# Nanobody against an ArsR/SmtB-family transcription factor: what does each side chain do?

The patch discussed here is awkward because it mixes grease and charge in a small area. Helices supply greasy L21, F26 and F49, but K22 and D25 sit among them with opposite charges, T29 is small and polar, and K30 adds another positive charge from a loop. A binder has to cover the greasy surface without stranding the charged groups.

The target is an ArsR/SmtB family transcription factor from Myxococcaceae, possibly just one domain of it. The binder is a nanobody, numbered sequentially along the chain shown. Structures and binding outcomes alike are computer estimates drawn from predicted interfaces; nobody has measured them.

Target: MKVIPSTLADVFKALSDEHRLKMLDFIATKDPDACRTGEGICACDVQDFIGLAQPTVSQHLRILVDAGLLDVERRGKWNYYTLNAKGFTSAQKALEHFQTLAPSTRKLRPAS

Starting binder: EVQLVESGGGLVQAGGSLRLSCVASGITSFGFTLAWYRQPPGNERDWVATIAIFTTRYADSVKGRFTVSRDNAKNTLYLQMNSLEPEDTATYYCWDYLNKIWGQGTLVTVSS

The predicted pose of the binder on its target:
Amino acid sequence: MKVIPSTLADVFKALSDEHRLKMLDFIATKDPDACRTGEGICACDVQDFIGLAQPTVSQHLRILVDAGLLDVERRGKWNYYTLNAKGFTSAQKALEHFQTLAPSTRKLRPAS
Amino acid sequence: EVQLVESGGGLVQAGGSLRLSCVASGITSFGFTLAWYRQPPGNERDWVATIAIFTTRYADSVKGRFTVSRDNAKNTLYLQMNSLEPEDTATYYCWDYLNKIWGQGTLVTVSS
């Protein structure tokens, strides 16, 4: 692996964009057999869905891959994208941590 | 014991409308991304619509005529079908991407 693991802040930065959230959801729910190559979801499929220029789509996909939220696999001339489940774990735990400590979910009463 | 139950199907004249419902029972959490599929008589199951966190998507054949929506308080997915055509005749199924379960289906018959 030539890539340093992403920090928690990098994951939240990657998730803080409406286009990238839409791209993640599309990649997670699109039938790979119904895509351009029939073999998986490539950048062109994402571009057709989101309607942004190819350089912009490529930049968003790179941000998601670098944050560890997407895996990319090159097969021939195509790059195929899938969600990386491990990449979401740290953000999930951080959100759960704050949710658990919020005053409305935990109340302390003085001891008698 | 987790089930999705569709309802609202029936016989309707071309140009008419129907509203389908899909209710989750026994599920402690409904998935964020839900879809409608349909299976015309003697044919394979076709994708109709998907509702996700930030997006909705529709098959070209139903765009502008069908609307997917959800009511999280009732744990219910809806499909409003307007301007129905005989080609819309099918058994309609809901799908939950998180729980990976299908509903049992509801038959829609559109007469000319």
């Amino acid at each position: 692996m030539k890539v340093i693991p992403s920090t928690l802040a990098d994951v939240f930065k990657a998730l803080s964009d409406e286009h990238r959230l839409k791209m993640l959801d599309f990649i997670a729910t699109k039938d790979p057999d119904a895509c351009r190559t029939g073999e998986g979801i490539c950048a062109c499929d994402v571009q057709d869905f989101i309607g942004l220029a190819q350089p912009t789509v490529s930049q968003h996909l790179r941000i998601l891959v670098d944050a560890g939220l997407l895996d990319v696999e090159r097969r021939g001339k195509w790059n195929y994208y899938t969600l990386n489940a491990k990449g979401f774990t740290s953000a999930q735990k951080a959100l759960e941590h704050f949710q658990t400590l919020a005053p409305s979910t935990r109340k302390l009463r003085p001891a008698s | 014991e987790v089930q999705l139950v569709e309802s609202g199907g029936g016989l309707v004249q071309a140009g008419g409308s129907l509203r389908l419902s899909c209710v989750a029972s026994g599920i402690t959490s409904f998935g964020f991304t839900l879809a409608w599929y349909r299976q015309p008589p003697g044919n394979e199951r076709d994708w109709v619509a998907t509702i996700a966190i930030f997006t909705t998507r529709y098959a070209d054949s139903v765009k502008g005529r069908f609307t997917v929506s959800r009511d999280n308080a009732k744990n219910t997915l809806y499909l409003q079908m307007n301007s129905l055509e005989p080609e819309d005749t099918a058994t309609y199924y809901c799908w939950d991407y998180l729980n990976k379960i299908w509903g049992q289906g509801t038959l829609v018959t559109v007469s000319s």

The starting binder has no predicted pose that can be trusted, so its contacts can't be read. It serves as the first template, and each variant is compared with the template of the moment.

## CDR3 and the CDR2 loop

Y97N leaves the binder a weaker binder, by prediction. Y97 is in CDR3, and the change swaps a large aromatic side chain for a small polar one. Neither version has a reliable pose, so the contacts can't explain the drop. The template keeps Y97.

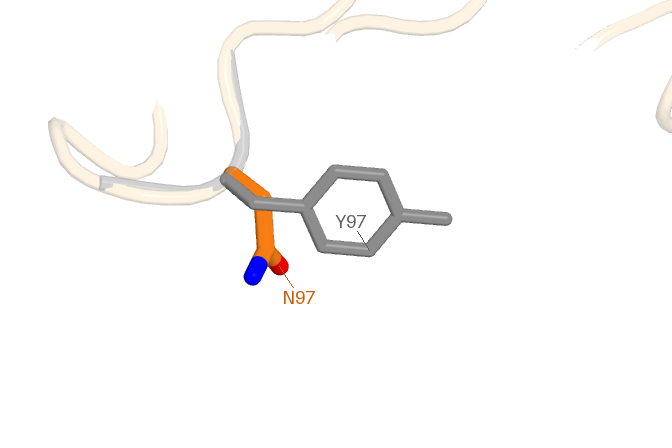
Close-up of Y97N, old side chain gray and new one orange, with the old binder laid onto the new pose and no target residue (these would be blue) close enough to be drawn. Only one of the repeated predictions is pictured each time, with dashes for its possible hydrogen bonds; a bond that most other predictions lack is treated as absent in the text.

T33Q/A52Y/R57D on the binder: predicted binding down vs. the template. T33 is in CDR1, while A52 and R57 are in CDR2. The changes lengthen a polar side chain, put a bulky aromatic in place of a tiny residue, and turn a positive charge negative. Again there is no dependable pose before or after, so the loss can't be assigned to any one of them. The template stays.

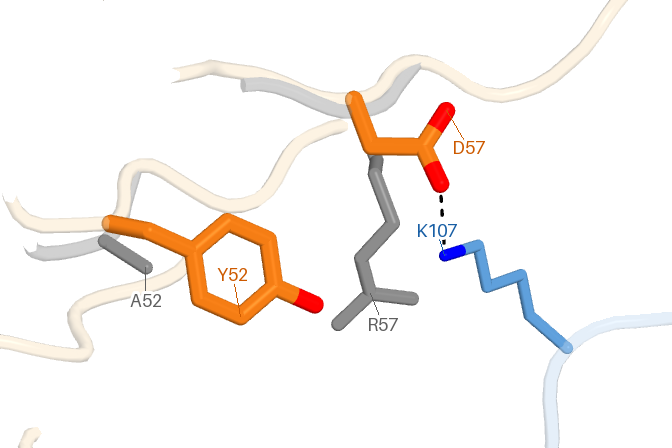
Close-up of R57D and A52Y, with the old binder laid onto the new pose and K107 of the target drawn.

The predicted grip of the F54S variant on the target loosens. F54 is in CDR2, and serine replaces its broad aromatic ring with a small polar group. That removes greasy surface, but without a trustworthy pose on either side, the contacts can't show whether this is the cause. F54 stays in the template.

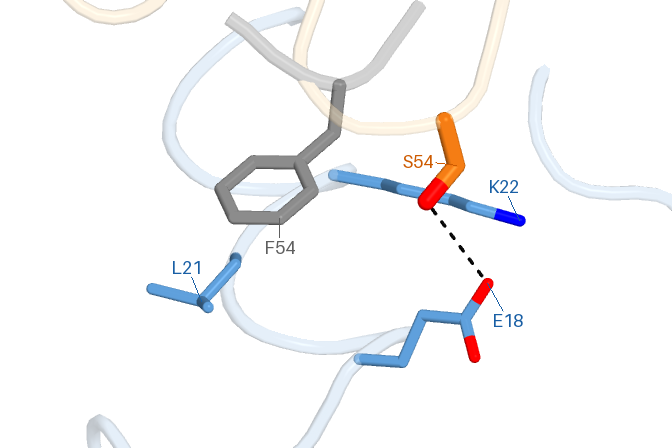
Close-up of F54S, with E18, L21 and K22 of the target drawn.

Summary for T33E/F54W/T55V: a predicted setback. CDR1 gains a negative charge at position 33, and CDR2 gets a larger aromatic at 54 and a greasier side chain at 55. The model still doesn't settle on a believable pose, so the three effects can't be separated. The template is unchanged.

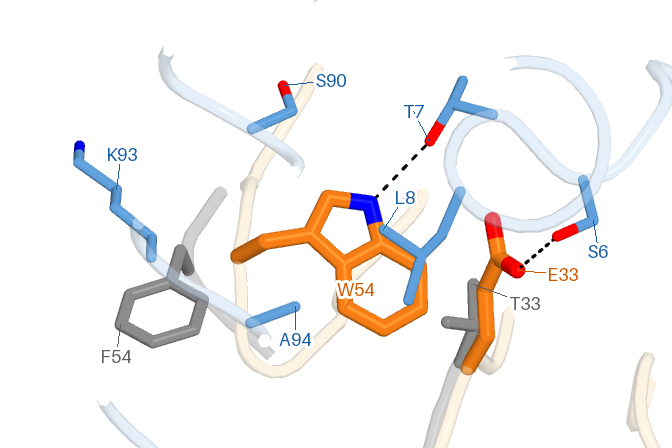
Close-up of F54W and T33E, with the old binder laid onto the new pose and S6, T7, L8, S90, K93 and A94 of the target drawn.

## CDR3 positions 97 and 98, with I53 of CDR2

Against the target, L98V makes for a far better binder, by prediction. This CDR3 change only trims one greasy side chain to a slightly smaller one. The model now offers a pose worth reading, yet V98 itself has no lasting contact with the target. The contacts therefore don't explain the size of the gain. V98 goes into the template.

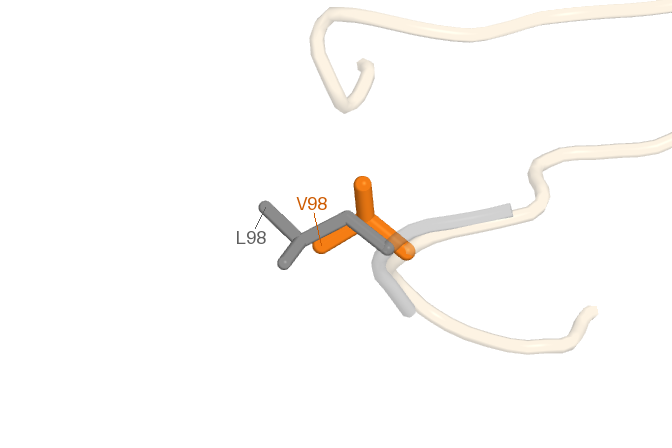
Close-up of L98V, with no target residue close enough to be drawn.

I53K/Y97F leaves the binder a much weaker binder, by prediction. In the template, the backbone of I53 in CDR2 hydrogen-bonds to the target's D25. K53 loses that bond and merely grazes D25, despite its opposite charge. In CDR3, the Y97 side chain rests against T29 and hydrogen-bonds to its backbone; F97 keeps the first contact but not the bond. Phenylalanine has no hydroxyl, which likely accounts for the lost bond, but the two changes can't be scored apart. The template keeps I53 and Y97.

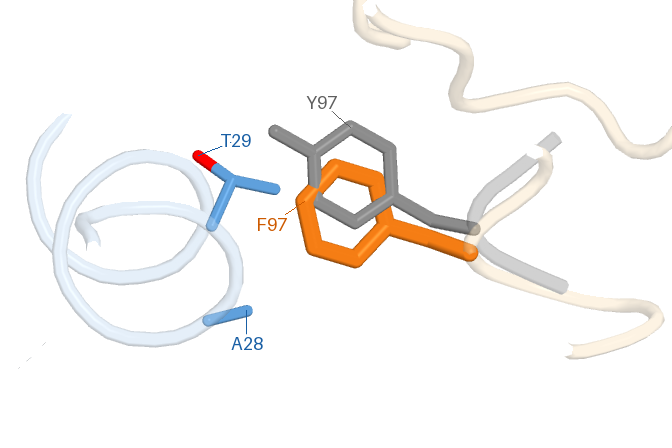
Close-up of Y97F, with A28 and T29 of the target drawn.

## CDR2 positions 54, 55 and 57

T28P/T55I on the binder: predicted binding up vs. the template. P28, in CDR1, has no steady contact with the target, and neither did T28. In CDR2, T55 touches K22, D25 and F49 and has a backbone hydrogen bond to D25. I55 gives up that bond, keeps the three contacts and adds F26, while R57 nearby now reaches K30. A larger, greasier side chain plausibly suits F26 and F49 better, though the pair was only tried together. Both changes join the template.

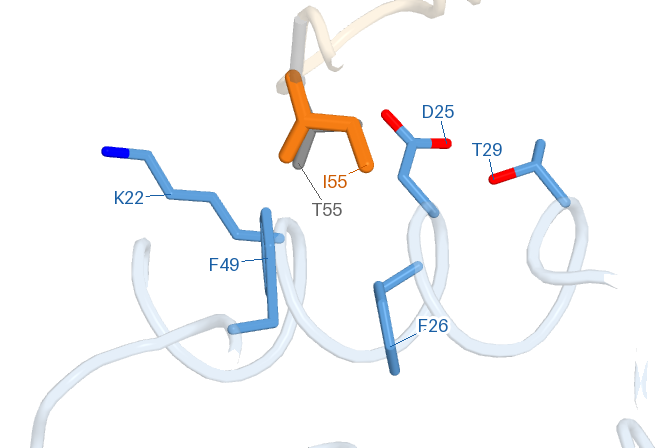
Close-up of T55I, with K22, D25, F26, T29 and F49 of the target drawn.

The predicted grip of the I55W/R57W variant on the target loosens dramatically. In the template, I55 covers K22, D25, F26 and F49. R57 lies along F26, K30 and F49 and hydrogen-bonds to T29, although its positive charge sits close to that of K30. With two tryptophans the reliable pose disappears. Their bulk may be too much for this spot, but nothing separates one from the other. The template keeps I55 and R57.

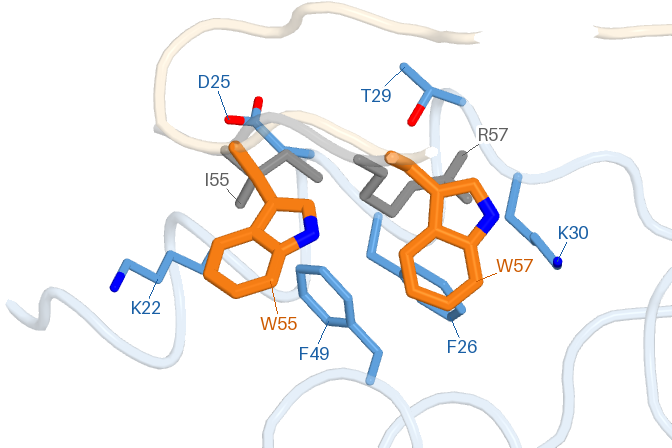
Close-up of I55W and R57W, with K22, D25, F26, T29, K30 and F49 of the target drawn.

Summary for T33S/F54Y/R57N: a predicted setback. S33 only brushes D25 and T29, much as T33 brushed T29. Y54 keeps everything F54 had: contact with L21, K22 and D25, plus the backbone hydrogen bond to D25. The visible loss is at position 57, where N57 keeps F49 but drops F26, K30 and the hydrogen bonds to T29. Asparagine is shorter than arginine, which probably limits its reach, but the other two changes may contribute. The template stays.

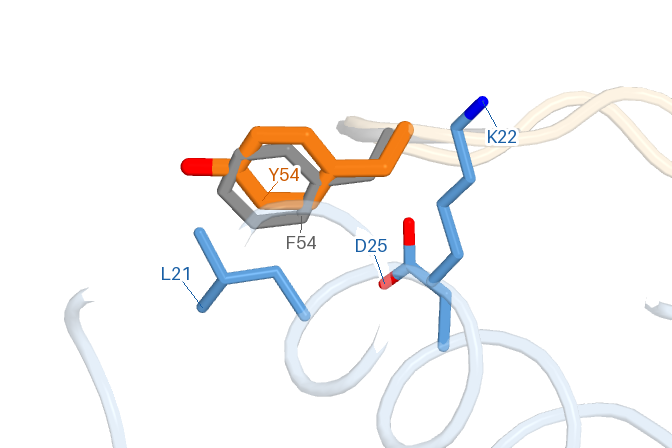
Close-up of F54Y, with L21, K22 and D25 of the target drawn.

## The CDR1 loop, positions 31 to 33

Against the target, G31P/F32P/T33A makes for a better binder, by prediction. Positions 31 and 32 have no steady contact with the target before or after, and A33 skims T29 just as T33 did. The one recorded shift is a loss: R57 no longer hydrogen-bonds to T29. The contacts don't explain this gain, and the three changes can't be ranked among themselves. All three go into the template.

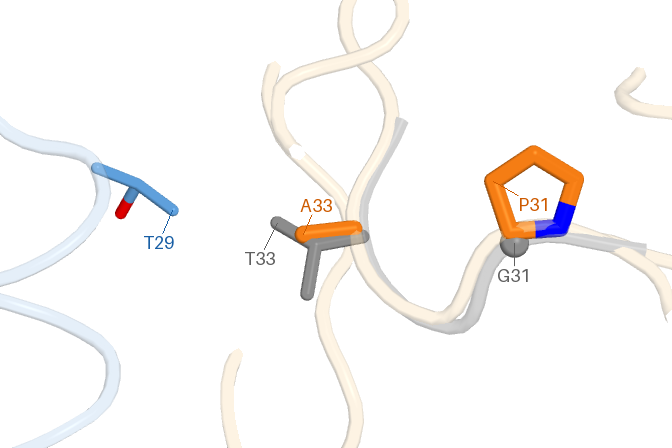
Close-up of T33A and G31P, with T29 of the target drawn.

## CDR2 from A52 to R57

I53A leaves the binder an equally good binder, by prediction. The hydrogen bond to D25 comes from the backbone at position 53, and A53 keeps it. R57 loses its contact with K30, without a clear cost. The likely reading is that the isoleucine side chain matters little here. The template keeps I53.

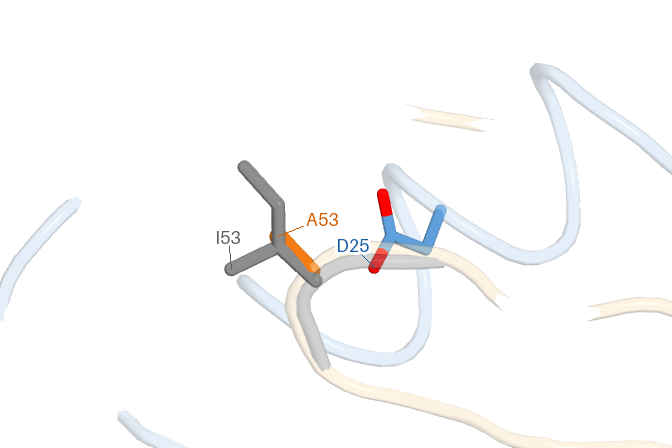
Close-up of I53A, with D25 of the target drawn.

F54H/R57I on the binder: predicted binding far down vs. the template. H54 keeps all of F54's contacts and adds a side-chain hydrogen bond to D25. I57 still covers F26, K30 and F49, now without a positive charge beside K30. Elsewhere on the binder, Y37 gains a hydrogen bond to D31, and W47 gains contact with K30 and D31. On paper this interface looks richer, so the contacts don't explain the large drop. F54 and R57 stay.

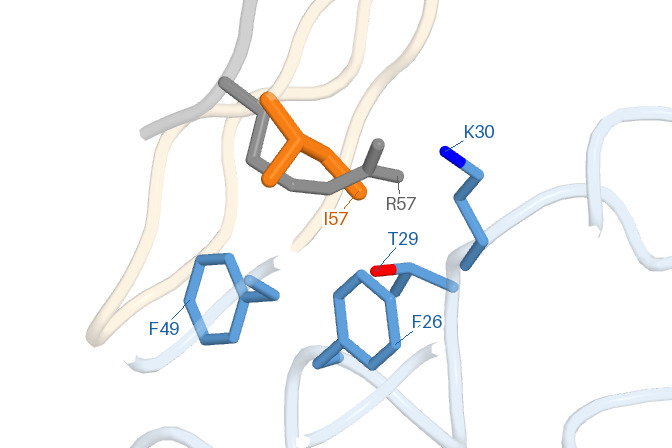
Close-up of R57I, with F26, T29, K30 and F49 of the target drawn.

The predicted grip of the A52P variant on the target loosens severely. P52 still touches D25, as A52 does, but its neighbors shift. I55 gains a backbone hydrogen bond to D25 while losing its side-chain contact with D25 and F26. R57 regains hydrogen bonds to T29 and loses K30. The lost greasy contact with F26 may be part of the cost. The template keeps A52.

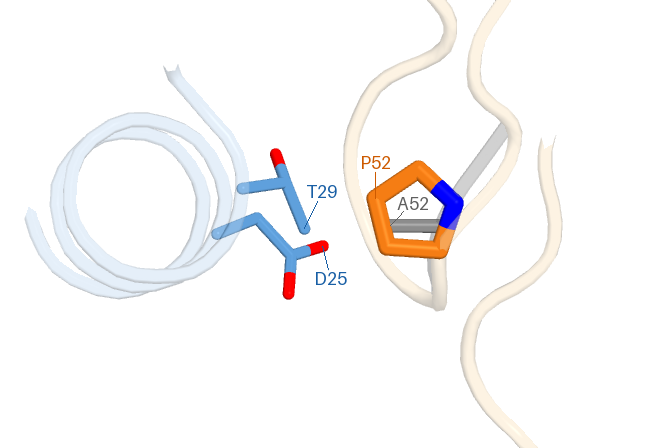
Close-up of A52P, with D25 and T29 of the target drawn.

Summary for F54K/I55H/Y97N: a large predicted setback. The binder lands in a different pose. K54 has no steady contact, H55 sits against D33, and N97 hydrogen-bonds to R75, so the earlier contacts of all three positions are gone. Swapping two greasy CDR2 side chains for polar or charged ones probably weakens the hold on the greasy surface, but N97 changes at the same time. The template stays.

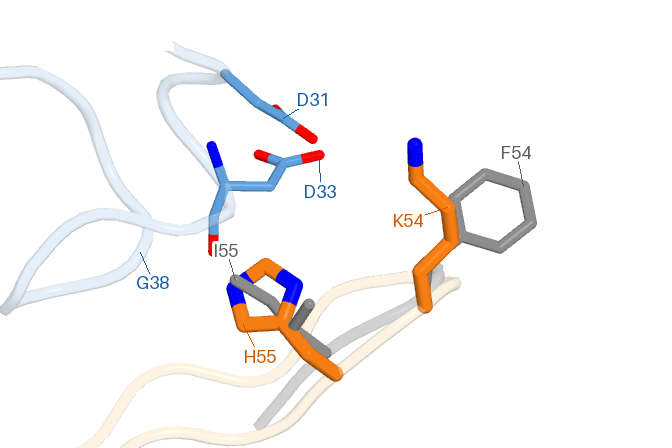
Close-up of I55H and F54K, with the old binder laid onto the new pose and D31, D33 and G38 of the target drawn.

## CDR1 position 33 alongside CDR2 and CDR3

Against the target, A33V/I55S/V98L makes for a worse binder, by prediction. V33 still just skims T29, and L98, like V98, has no steady contact. S55 is where the interface thins: it loses F26 and has only light contact with K22, D25 and F49. R57 gains a hydrogen bond to T29 but lets go of K30. Serine is small and polar, a plausible reason for the thinner contact, though the other changes may share the blame. The template is unchanged.

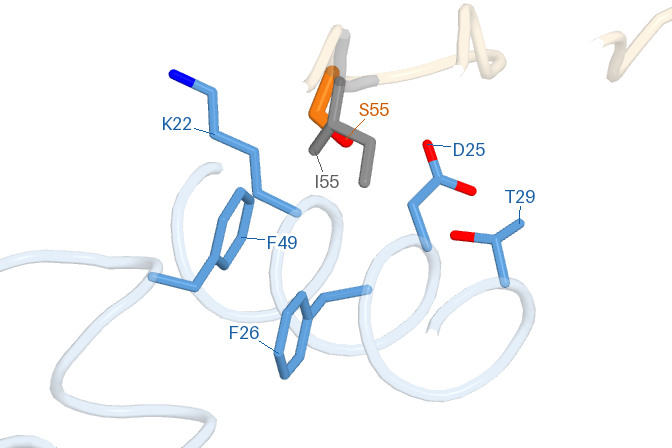
Close-up of I55S, with K22, D25, F26, T29 and F49 of the target drawn.

A33T/F54L leaves the binder a weaker binder, by prediction. T33 skims T29 as A33 does. L54 keeps L21, K22 and the backbone hydrogen bond to D25, but loses side-chain contact with D25. Meanwhile I55 gains a backbone hydrogen bond to D25, and R57 gains hydrogen bonds to T29. Leucine lacks the broad aromatic ring, which may matter, but the change at 33 clouds the verdict. A33 and F54 stay.

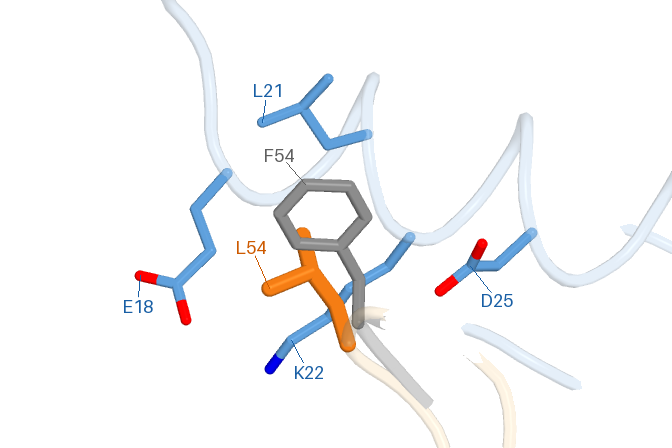
Close-up of F54L, with E18, L21, K22 and D25 of the target drawn.

## What this target wants from a binder

The best design overall is the G31P/F32P/T33A variant, which also carries L98V and T28P/T55I. It is predicted to bind far better than the starting binder, through an interface the model is confident in.

Final binder: EVQLVESGGGLVQAGGSLRLSCVASGIPSFPPALAWYRQPPGNERDWVATIAIFITRYADSVKGRFTVSRDNAKNTLYLQMNSLEPEDTATYYCWDYVNKIWGQGTLVTVSS

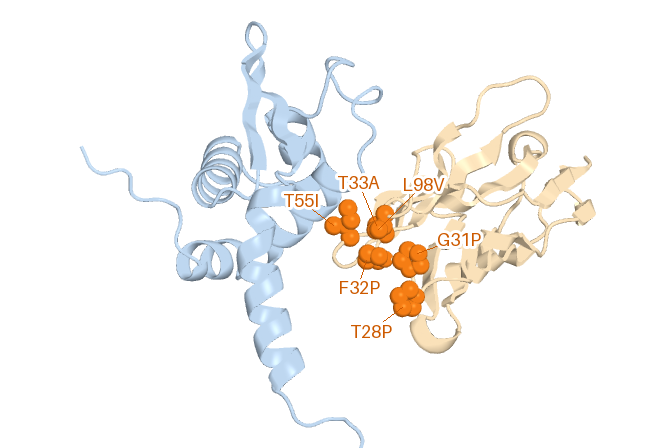
The whole final complex, target pale blue and binder pale orange, with the side chains that differ from the start as orange spheres.

The predictions favor a CDR2-led interface. Position 54 wants phenylalanine over L21, K22 and D25; every replacement ranks lower, though only serine was tried alone, and before there was a readable pose. Position 55 favors a mid-sized greasy side chain such as isoleucine near F26 and F49. Tryptophan, histidine and serine there all appear in weaker variants, always with other changes.

At 57, arginine is the safest choice despite its closeness to K30, since D, W, N and I all come with losses, again in company. Position 52 should stay small: proline alone is costly. Position 53 mainly offers its backbone to D25, so alanine does as well as isoleucine, while lysine is a risk. T50 also touches T29, but was never varied.

In CDR3, keep Y97 for T29, and keep V98, whose large benefit has no visible contact behind it. The CDR1 changes help as sets, for reasons the contacts don't show.

Finally, don't just count hydrogen bonds. A52P, F54H/R57I and A33T/F54L all gain some and are still predicted to bind less well.